# A nanobody against ribosomal protein uS8, swap by swap

The starting design is a 119-residue nanobody (VHH), modelled with its CDR loops and part of its framework lying against strands and loops of uS8, a protein of the small ribosomal subunit, here from Spirochaetota.

Target sequence: MYSDPISEMTTKIYNAQVANKPDVTISYSKMKESILNILREKGFIQDFSIESHTTNSDIKQIHVVLKYTSDRKPVINGIKRVSKPSRRVYHSVEDIKPIMNGFAIGVYSTNRGILTDKQAKKENIGGEYLFYIW

Starting nanobody: QVKLEESGGGLVQAGRSLRLSCAASEHTFRNYEMGWFRQAPGKERESVAVIYRRGGNTSYADSVKGRFTISRDNAKKTLYLQMNSLKPEDTAVYYCAAANLERSPTPSWGQGTQVTVSS

A model of the two together, with the target as the first chain:
């Protein structure tokens, strides 16, 4: 069994939204922070902040404020993990096919940071296909 | 796998309304996220409205909010776009799209229907 911190984060966020929670706390990493910046920019979460752990101030956590429609429905309709620790998936820029603007957003890890499929294509750079979200 | 067929396009005066329909050939229609997209000459295809299978959530382009309404009838396997207060800028080929995003990010597309809004 391989550890998958990205899947742990996305599952925790998704489950918290399904449970109609106002927020969720996840463990800190630079990768998670970069992903959350994209999710906030694209409107999948309301906000997030980096905080000290409640029991150990030397340990960082991320507090994620979840987002809902005016009808109290989750804004995240689904998340699909593509590249996994057990089986990595990489795309050259030519292989990146943006998921029809407005259906879903692909998220890539590149040597220029965490980018959406559209951003990676625009910057002419490939990377690891982490997940898509809609 | 999903076959999509748009109808309801045509020539219409600005300020008037038009209703587009998209018939699907798939028994598991309810499992699809669906949307309307449009492409004007010389421009990229852009999202107009999307309706998500889960919870019936919808999303609209800013340029059509308050004027267009997306809806679906799972029993009839049909997607609709009600377009009110049409503007010349809405002139485009409108495409229906469907994807089972839990299985694949690749959508199926209809052949498109022309909407022309005269001033």
């Amino acid at each position: 069994m391989y550890s998958d911190p990205i899947s742990e984060m996305t599952t925790k966020i998704y489950n918290a939204q399904v449970a109609n929670k106002p927020d969720v706390t996840i463990s800190y990493s630079k990768m998670k922070e970069s992903i959350l910046n994209i999710l906030r920019e694209k409107g999948f979460i309301q906000d997030f902040s980096i905080e000290s752990h409640t029991t150990n101030s030397d340990i960082k956590q991320i507090h994620v404020v979840l987002k809902y429609t005016s009808d109290r429905k989750p804004v995240i309709n689904g998340i699909k993990r593509v590249s996994k620790p057990s089986r990595r998936v990489y795309h050259s820029v030519e292989d990146i096919k943006p998921i029809m603007n407005g259906f879903a957003i692909g998220v890539y890890s590149t040597n220029r940071g965490i980018l959406t499929d559209k951003q990676a294509k625009k910057e002419n750079i490939g990377g690891e296909y982490l997940f898509y979200i809609w | 796998q999903v076959k999509l067929e748009e109808s309801g396009g045509g020539l219409v005066q600005a300020g008037r309304s038009l209703r587009l329909s998209c018939a699907a050939s798939e028994h598991t229609f309810r499992n699809y996220e669906m949307g309307w997209f449009r492409q004007a000459p010389g421009k990229e295809r852009e999202s107009v409205a999307v309706i998500y299978r889960r919870g019936g959530n919808t999303s609209y382009a800013d340029s059509v909010k308050g004027r267009f309404t997306i809806s679906r009838d799972n029993a009839k396997k049909t997607l609709y776009l009600q377009m009110n207060s049409l503007k010349p800028e809405d002139t485009a080929v409108y495409y229906c799209a469907a994807a089972n995003l839990e299985r694949s990010p690749t959508p199926s597309w209809g052949q498109g229907t022309q909407v022309t809004v005269s001033s």

Residues are numbered sequentially along each chain, not by an antibody scheme. Every statement about binding here comes from a prediction of the interface, and the structures too are computed rather than measured.

In the binder's CDR3, Leu101 rests on target Ala104, Tyr132 and Trp134, Glu102 on Trp134, and Pro105 on Ile99 and Tyr132. Backbone hydrogen bonds tie this loop to target Tyr132 and Lys80. Nearby, the target loop carrying Met100 and Phe103 meets a nonpolar surface made of binder Phe37, Val50, Ala97, Ala99, Pro107 and Trp109.

From CDR2, Tyr52 lies against target Asn77 and Trp134, while Arg54, Gly55 and Asn57 form hydrogen bonds to a patch comprising target Tyr14, Lys73, Pro74 and Asn77. CDR1 contributes Glu33, which also meets target Trp134.

Each design below makes one swap in the baseline, meaning the best design so far, and is compared with it.

## L101P

Replacing Leu101 in the binder's CDR3 with proline is predicted to weaken binding greatly. The leucine lies against target Ala104, Tyr132 and Trp134, and its backbone hydrogen-bonds to Tyr132. With proline, the nanobody cannot be placed reliably on the target, so there are no new contacts to trust.

Leucine's branched hydrocarbon side chain is well suited to covering aromatic rings. Proline is also nonpolar, but it curls back onto its own backbone and probably cannot fill the same space. The starting design remains the baseline.

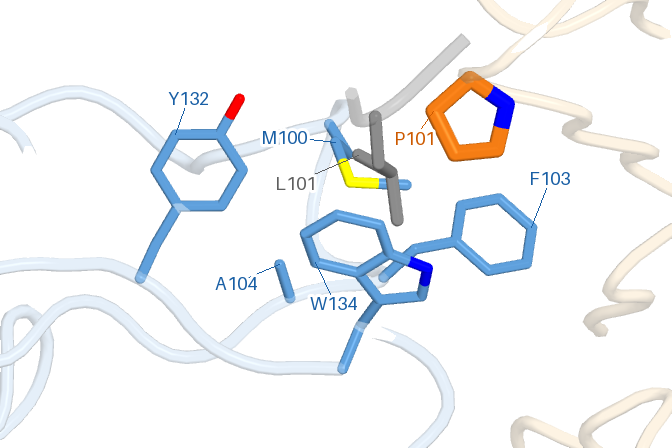
The L101P swap, with the old side chain in gray, the new one in orange, and target Met100, Phe103, Ala104, Tyr132 and Trp134 in blue. These views use one predicted model apiece and draw its polar contacts as dashes; a bond that most other predictions lack is treated as absent in the text.

## L101Q

With glutamine at the same position, the design ranks far worse. The leucine's contacts with target Ala104, Tyr132 and Trp134 again give way to an uncertain binding mode. Glutamine is close to leucine in size but ends in a polar amide, which is costly to bury without hydrogen-bond partners. This suggests that bulk alone does not satisfy the patch, and the leucine is kept.

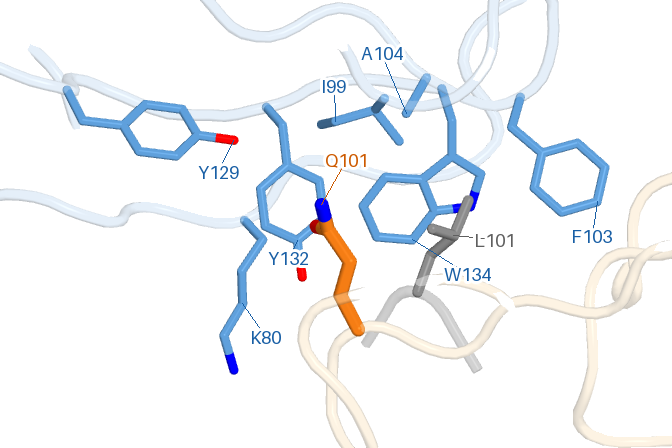
L101Q laid onto the earlier design's pose, among target residues including Lys80, Phe103, Tyr132 and Trp134.

## E102P

The modelled interaction gets weaker when the next CDR3 residue, Glu102, becomes proline. The glutamate leans on target Trp134 and makes a backbone hydrogen bond to target Lys80. Proline keeps the Trp134 contact but loses the bond, and the nanobody shifts on the target.

In the shifted pose, binder Tyr52 bonds to the backbone of target Phe103, and binder Arg54 and Leu101 reach target Pro74 and Met100, respectively. Meanwhile binder Glu33, Phe37 and Asn57 lose their respective packing against Trp134, Met100 and Lys73. Proline restricts backbone angles, so it may prevent the loop shape that meets Lys80. The swap is dropped.

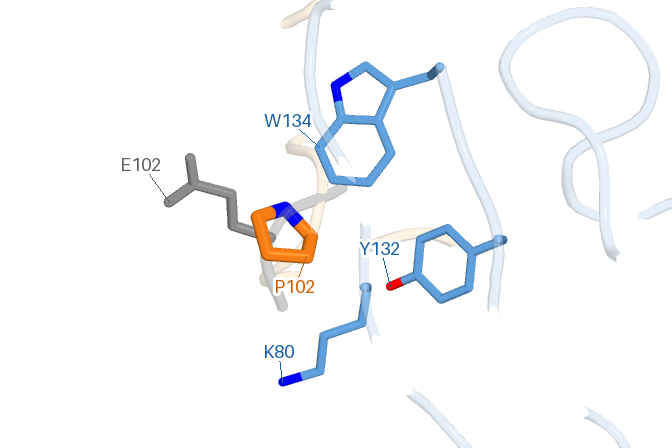
E102P beside target Lys80, Tyr132 and Trp134.

## R53S

Predicted affinity is higher with serine in place of Arg53 in the binder's CDR2. Neither residue holds a lasting contact with the target, and the change seen elsewhere is that binder Asn57 stops packing against target Lys73.

The contacts therefore do not explain the gain. Removing a positive charge from a loop that faces a target lysine might help, but that is conjecture. R53S is carried forward into the new baseline.

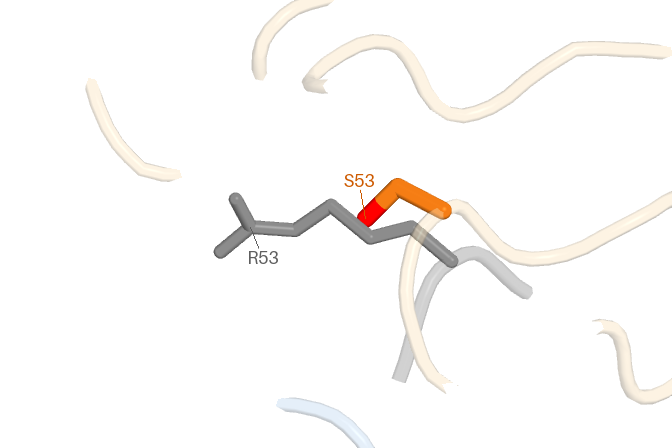
The R53S swap, with no target residue close enough to be drawn.

## M34Y

Swapping Met34 of the binder's CDR1 for tyrosine ranks worse than the R53S baseline. Both side chains only graze target Met100. Elsewhere, binder Arg54 gains packing against target Tyr14, while binder Glu33 loses the contact it makes with target Phe103 in this baseline.

This position usually points into a nanobody's core, so a rigid, bulkier ring may disturb the support beneath CDR1. The direct contacts offer no explanation, and methionine stays.

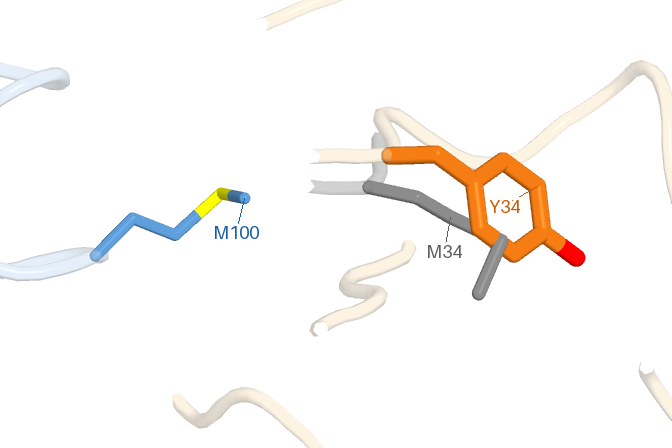
M34Y shown with target Met100.

## V50I

Changing Val50 in the binder's CDR2 to isoleucine is predicted to weaken binding. Either residue sits against target Phe103, and in the variant binder Ala97 and Pro107 also meet that ring, which they do not in the current baseline.

Added contacts evidently need not mean a better fit. Isoleucine's extra carbon may nudge Phe103 into a less favorable position, although the contacts alone do not show this. The baseline keeps valine.

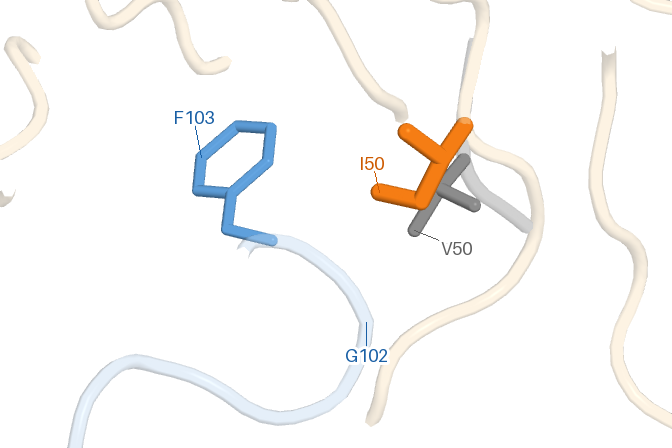
V50I next to target Gly102 and Phe103.

## L101G

Glycine at binder position 101 makes the modelled interaction much weaker. In the current baseline, Leu101 covers target Phe103, Tyr132 and Trp134 and retains its backbone hydrogen bond to Tyr132. The glycine variant finds no dependable position on the target. Removing the side chain presumably leaves those rings uncovered, and it may also make CDR3 more flexible. The swap is not kept.

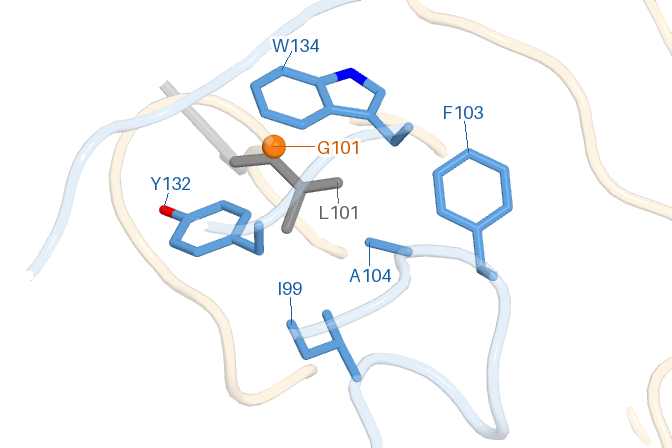
L101G superimposed on the earlier design's pose, with target Ile99, Phe103, Ala104, Tyr132 and Trp134.

## L101S

Predicted affinity is far lower when serine replaces binder Leu101. Where leucine nestles among target Phe103, Tyr132 and Trp134, the small, polar serine leaves the arrangement of the complex uncertain, and the baseline stands.

Proline, glutamine, glycine and serine differ widely, yet all end the same way here. The last three can make the same backbone hydrogen bonds as leucine, so the likeliest common cause is the loss of a large hydrophobic side chain.

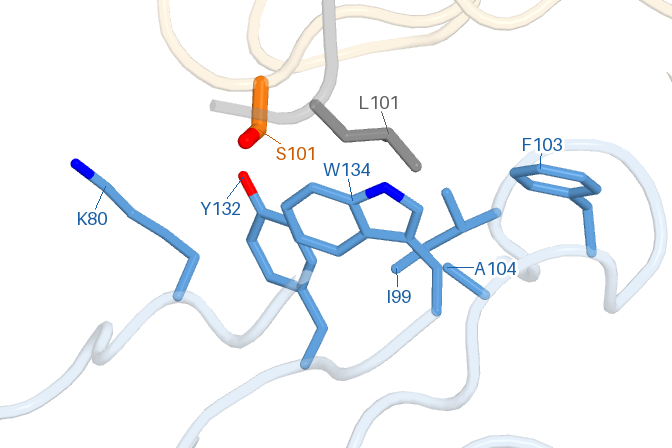
L101S placed on the earlier design's pose, near target residues including Phe103, Ala104, Tyr132 and Trp134.

## P107A

Alanine in place of Pro107, late in the binder's CDR3, is predicted to strengthen binding. It lies against target Met100 just as the proline does. The new contacts appear in the binder's framework, where Arg45 and Trp109 both settle against target Asn101.

One reading is that a smaller, less constrained residue preserves the nonpolar contact while letting the framework fit more closely around this target loop. The baseline now becomes R53S/P107A.

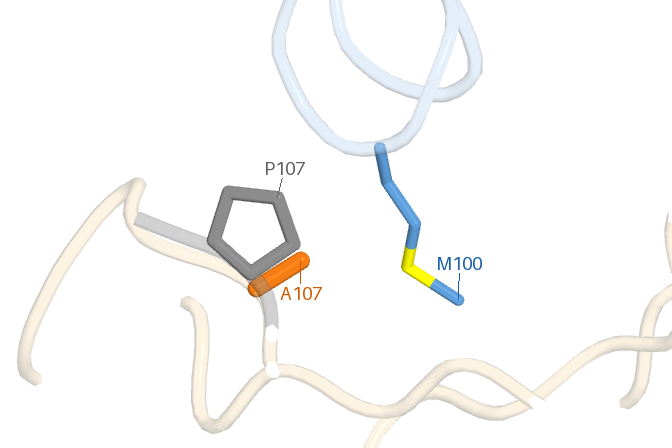
P107A alongside target Met100.

## P105K

The design with lysine at CDR3 position 105 ranks far worse than R53S/P107A. Binder Pro105 rests on target Ile99 and Tyr132, and lysine keeps both contacts while also reaching Tyr129. Over in CDR2, binder Asn57 trades its hydrogen bond to target Lys73 for one to the backbone of Pro74.

These modest changes do not account for so large a drop. Proline's compact ring may hold CDR3 in a shape that suits the target, something a long, flexible side chain would not do. Proline is retained.

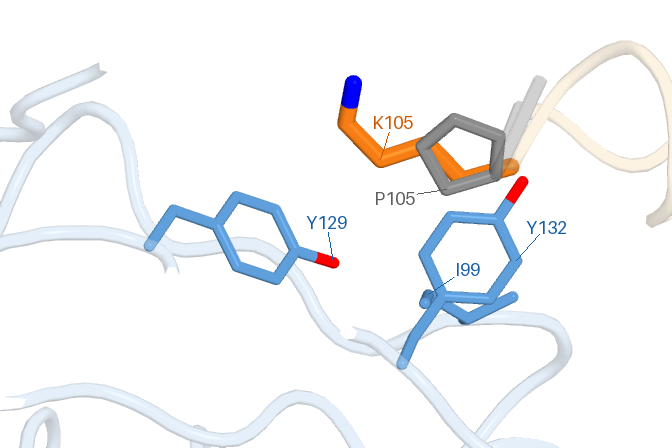
P105K with target Ile99, Tyr129 and Tyr132.

## T106I

Turning Thr106 of the binder's CDR3 into isoleucine leaves predicted affinity about the same. Neither side chain engages the target consistently, although binder Arg45 gains a hydrogen bond to target Asn101 in the variant. Extra hydrophobic surface probably offers little when it has nothing to lie against, even between two interface residues. The baseline is unchanged.

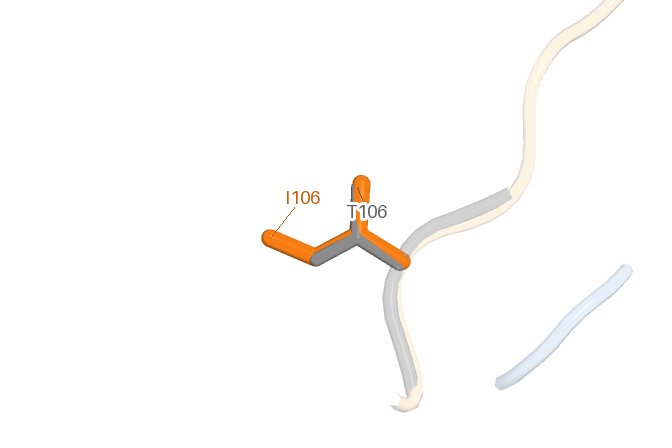
The T106I swap, with no target residue near enough to appear.

## Y52M

With methionine replacing Tyr52 in the binder's CDR2, the design ranks about level with the baseline. Tyrosine contacts target Asn77, Phe103 and Trp134, whereas methionine keeps Asn77 and Phe103 only.

Several nearby contacts rearrange. Binder Arg45 exchanges packing against target Asn101 for a hydrogen bond, binder Ala99 takes over from Ala97 at target Met100, and binder Glu33 leaves target Phe103. A sizeable nonpolar side chain appears sufficient here, even without an aromatic ring. As nothing is gained, tyrosine stays.

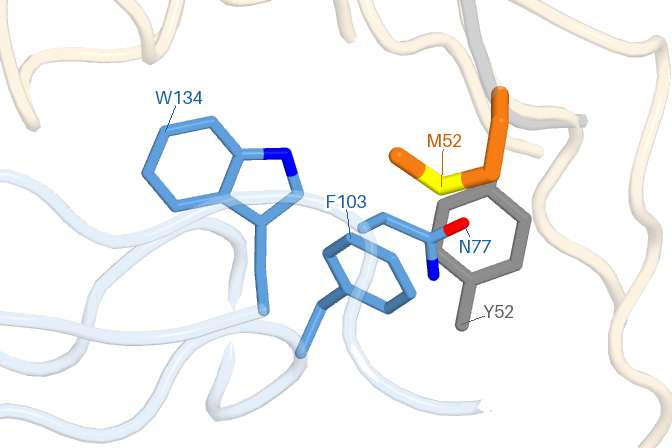
Y52M among target Asn77, Phe103 and Trp134.

## R103I

The modelled interaction is essentially unchanged when Arg103 in the binder's CDR3 becomes isoleucine. Each residue merely brushes target Tyr132, and binder Arg45 again switches from packing against target Asn101 to hydrogen-bonding with it. That a charged and a nonpolar side chain fare alike suggests this position contributes little to the interface. The swap is not carried forward.

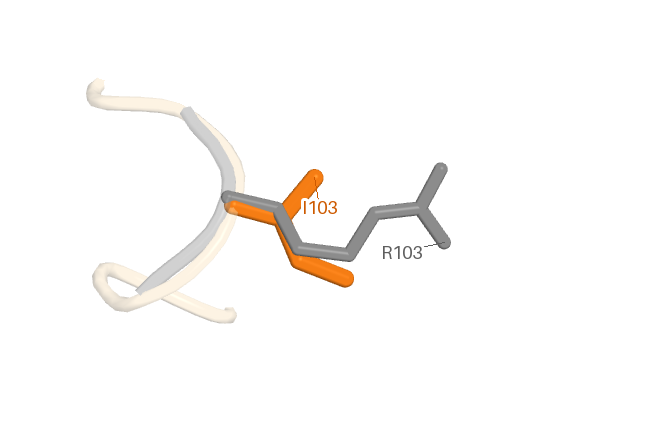
R103I near target Tyr132.

## R54Q

Glutamine in place of Arg54 in the binder's CDR2 makes no clear difference to predicted binding. Arginine hydrogen-bonds to Tyr14 on a target helix, while glutamine has no persistent partner on the target. The lost bond seems to be worth little, perhaps because water can satisfy the same groups. The baseline keeps arginine.

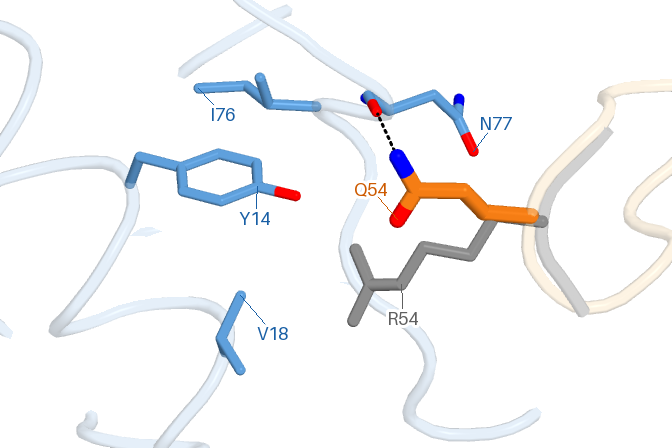
R54Q with target Tyr14, Val18, Ile76 and Asn77.

## P105L

Leucine at binder position 105 is predicted to weaken binding sharply. Compared with proline, it keeps target Tyr132, loses Ile99 and gains Tyr129. Binder Arg45 loses both its packing and its backbone hydrogen bond to target Asn101. Target Phe103 parts from binder Tyr52 and meets Phe37 and Ala97, and binder Asn57 gains a bond to the backbone of target Pro74.

Since nonpolar leucine and charged lysine both rank far worse, charge alone is an unlikely explanation. Both are longer than proline and both release its backbone constraint, which points to size or rigidity as the important property. The swap is dropped.

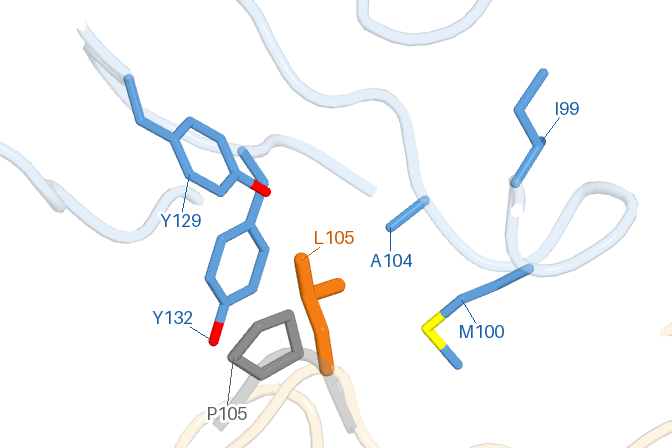
P105L amid target Ile99, Met100, Ala104, Tyr129 and Tyr132.

## The final design: R53S/P107A

The best design overall is R53S/P107A. It ranks far better than the starting nanobody, and its interface is predicted with confidence.

Final nanobody: QVKLEESGGGLVQAGRSLRLSCAASEHTFRNYEMGWFRQAPGKERESVAVIYSRGGNTSYADSVKGRFTISRDNAKKTLYLQMNSLKPEDTAVYYCAAANLERSPTASWGQGTQVTVSS

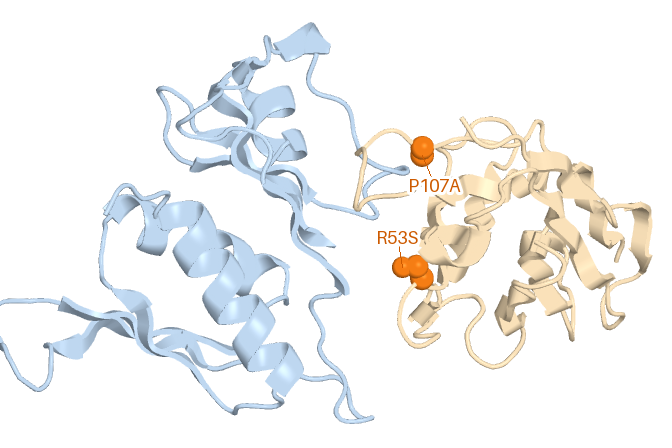
The whole final complex, with the target in pale blue, the binder in pale orange, and the side chains changed by R53S/P107A as orange spheres.

## What uS8 wants from a binder

The predictions favor a CDR3 that fits closely over target Ile99, Phe103, Tyr132 and Trp134. That means a large hydrophobic side chain at binder position 101, where leucine far outranks every replacement tried, and a compact, rigid proline at 105. They also favor a residue at 102 that, like glutamate, preserves the backbone hydrogen bond to target Lys80.

Around the target loop from Met100 to Phe103, the preferred binder keeps framework Phe37, Arg45 and Trp109 and has modestly sized side chains nearby: alanine over proline at 107, and valine over isoleucine at 50. Position 52 accepts tyrosine or methionine. At the margins, serine is favored over arginine at 53, while the swaps tried at binder positions 54, 103 and 106 are about neutral.

The predictions argue against small or polar residues at binder position 101, proline at 101 or 102, longer side chains at 105, and tyrosine at 34. Extra contacts alone are a poor guide on this target, since several designs gain them and still have lower predicted affinity.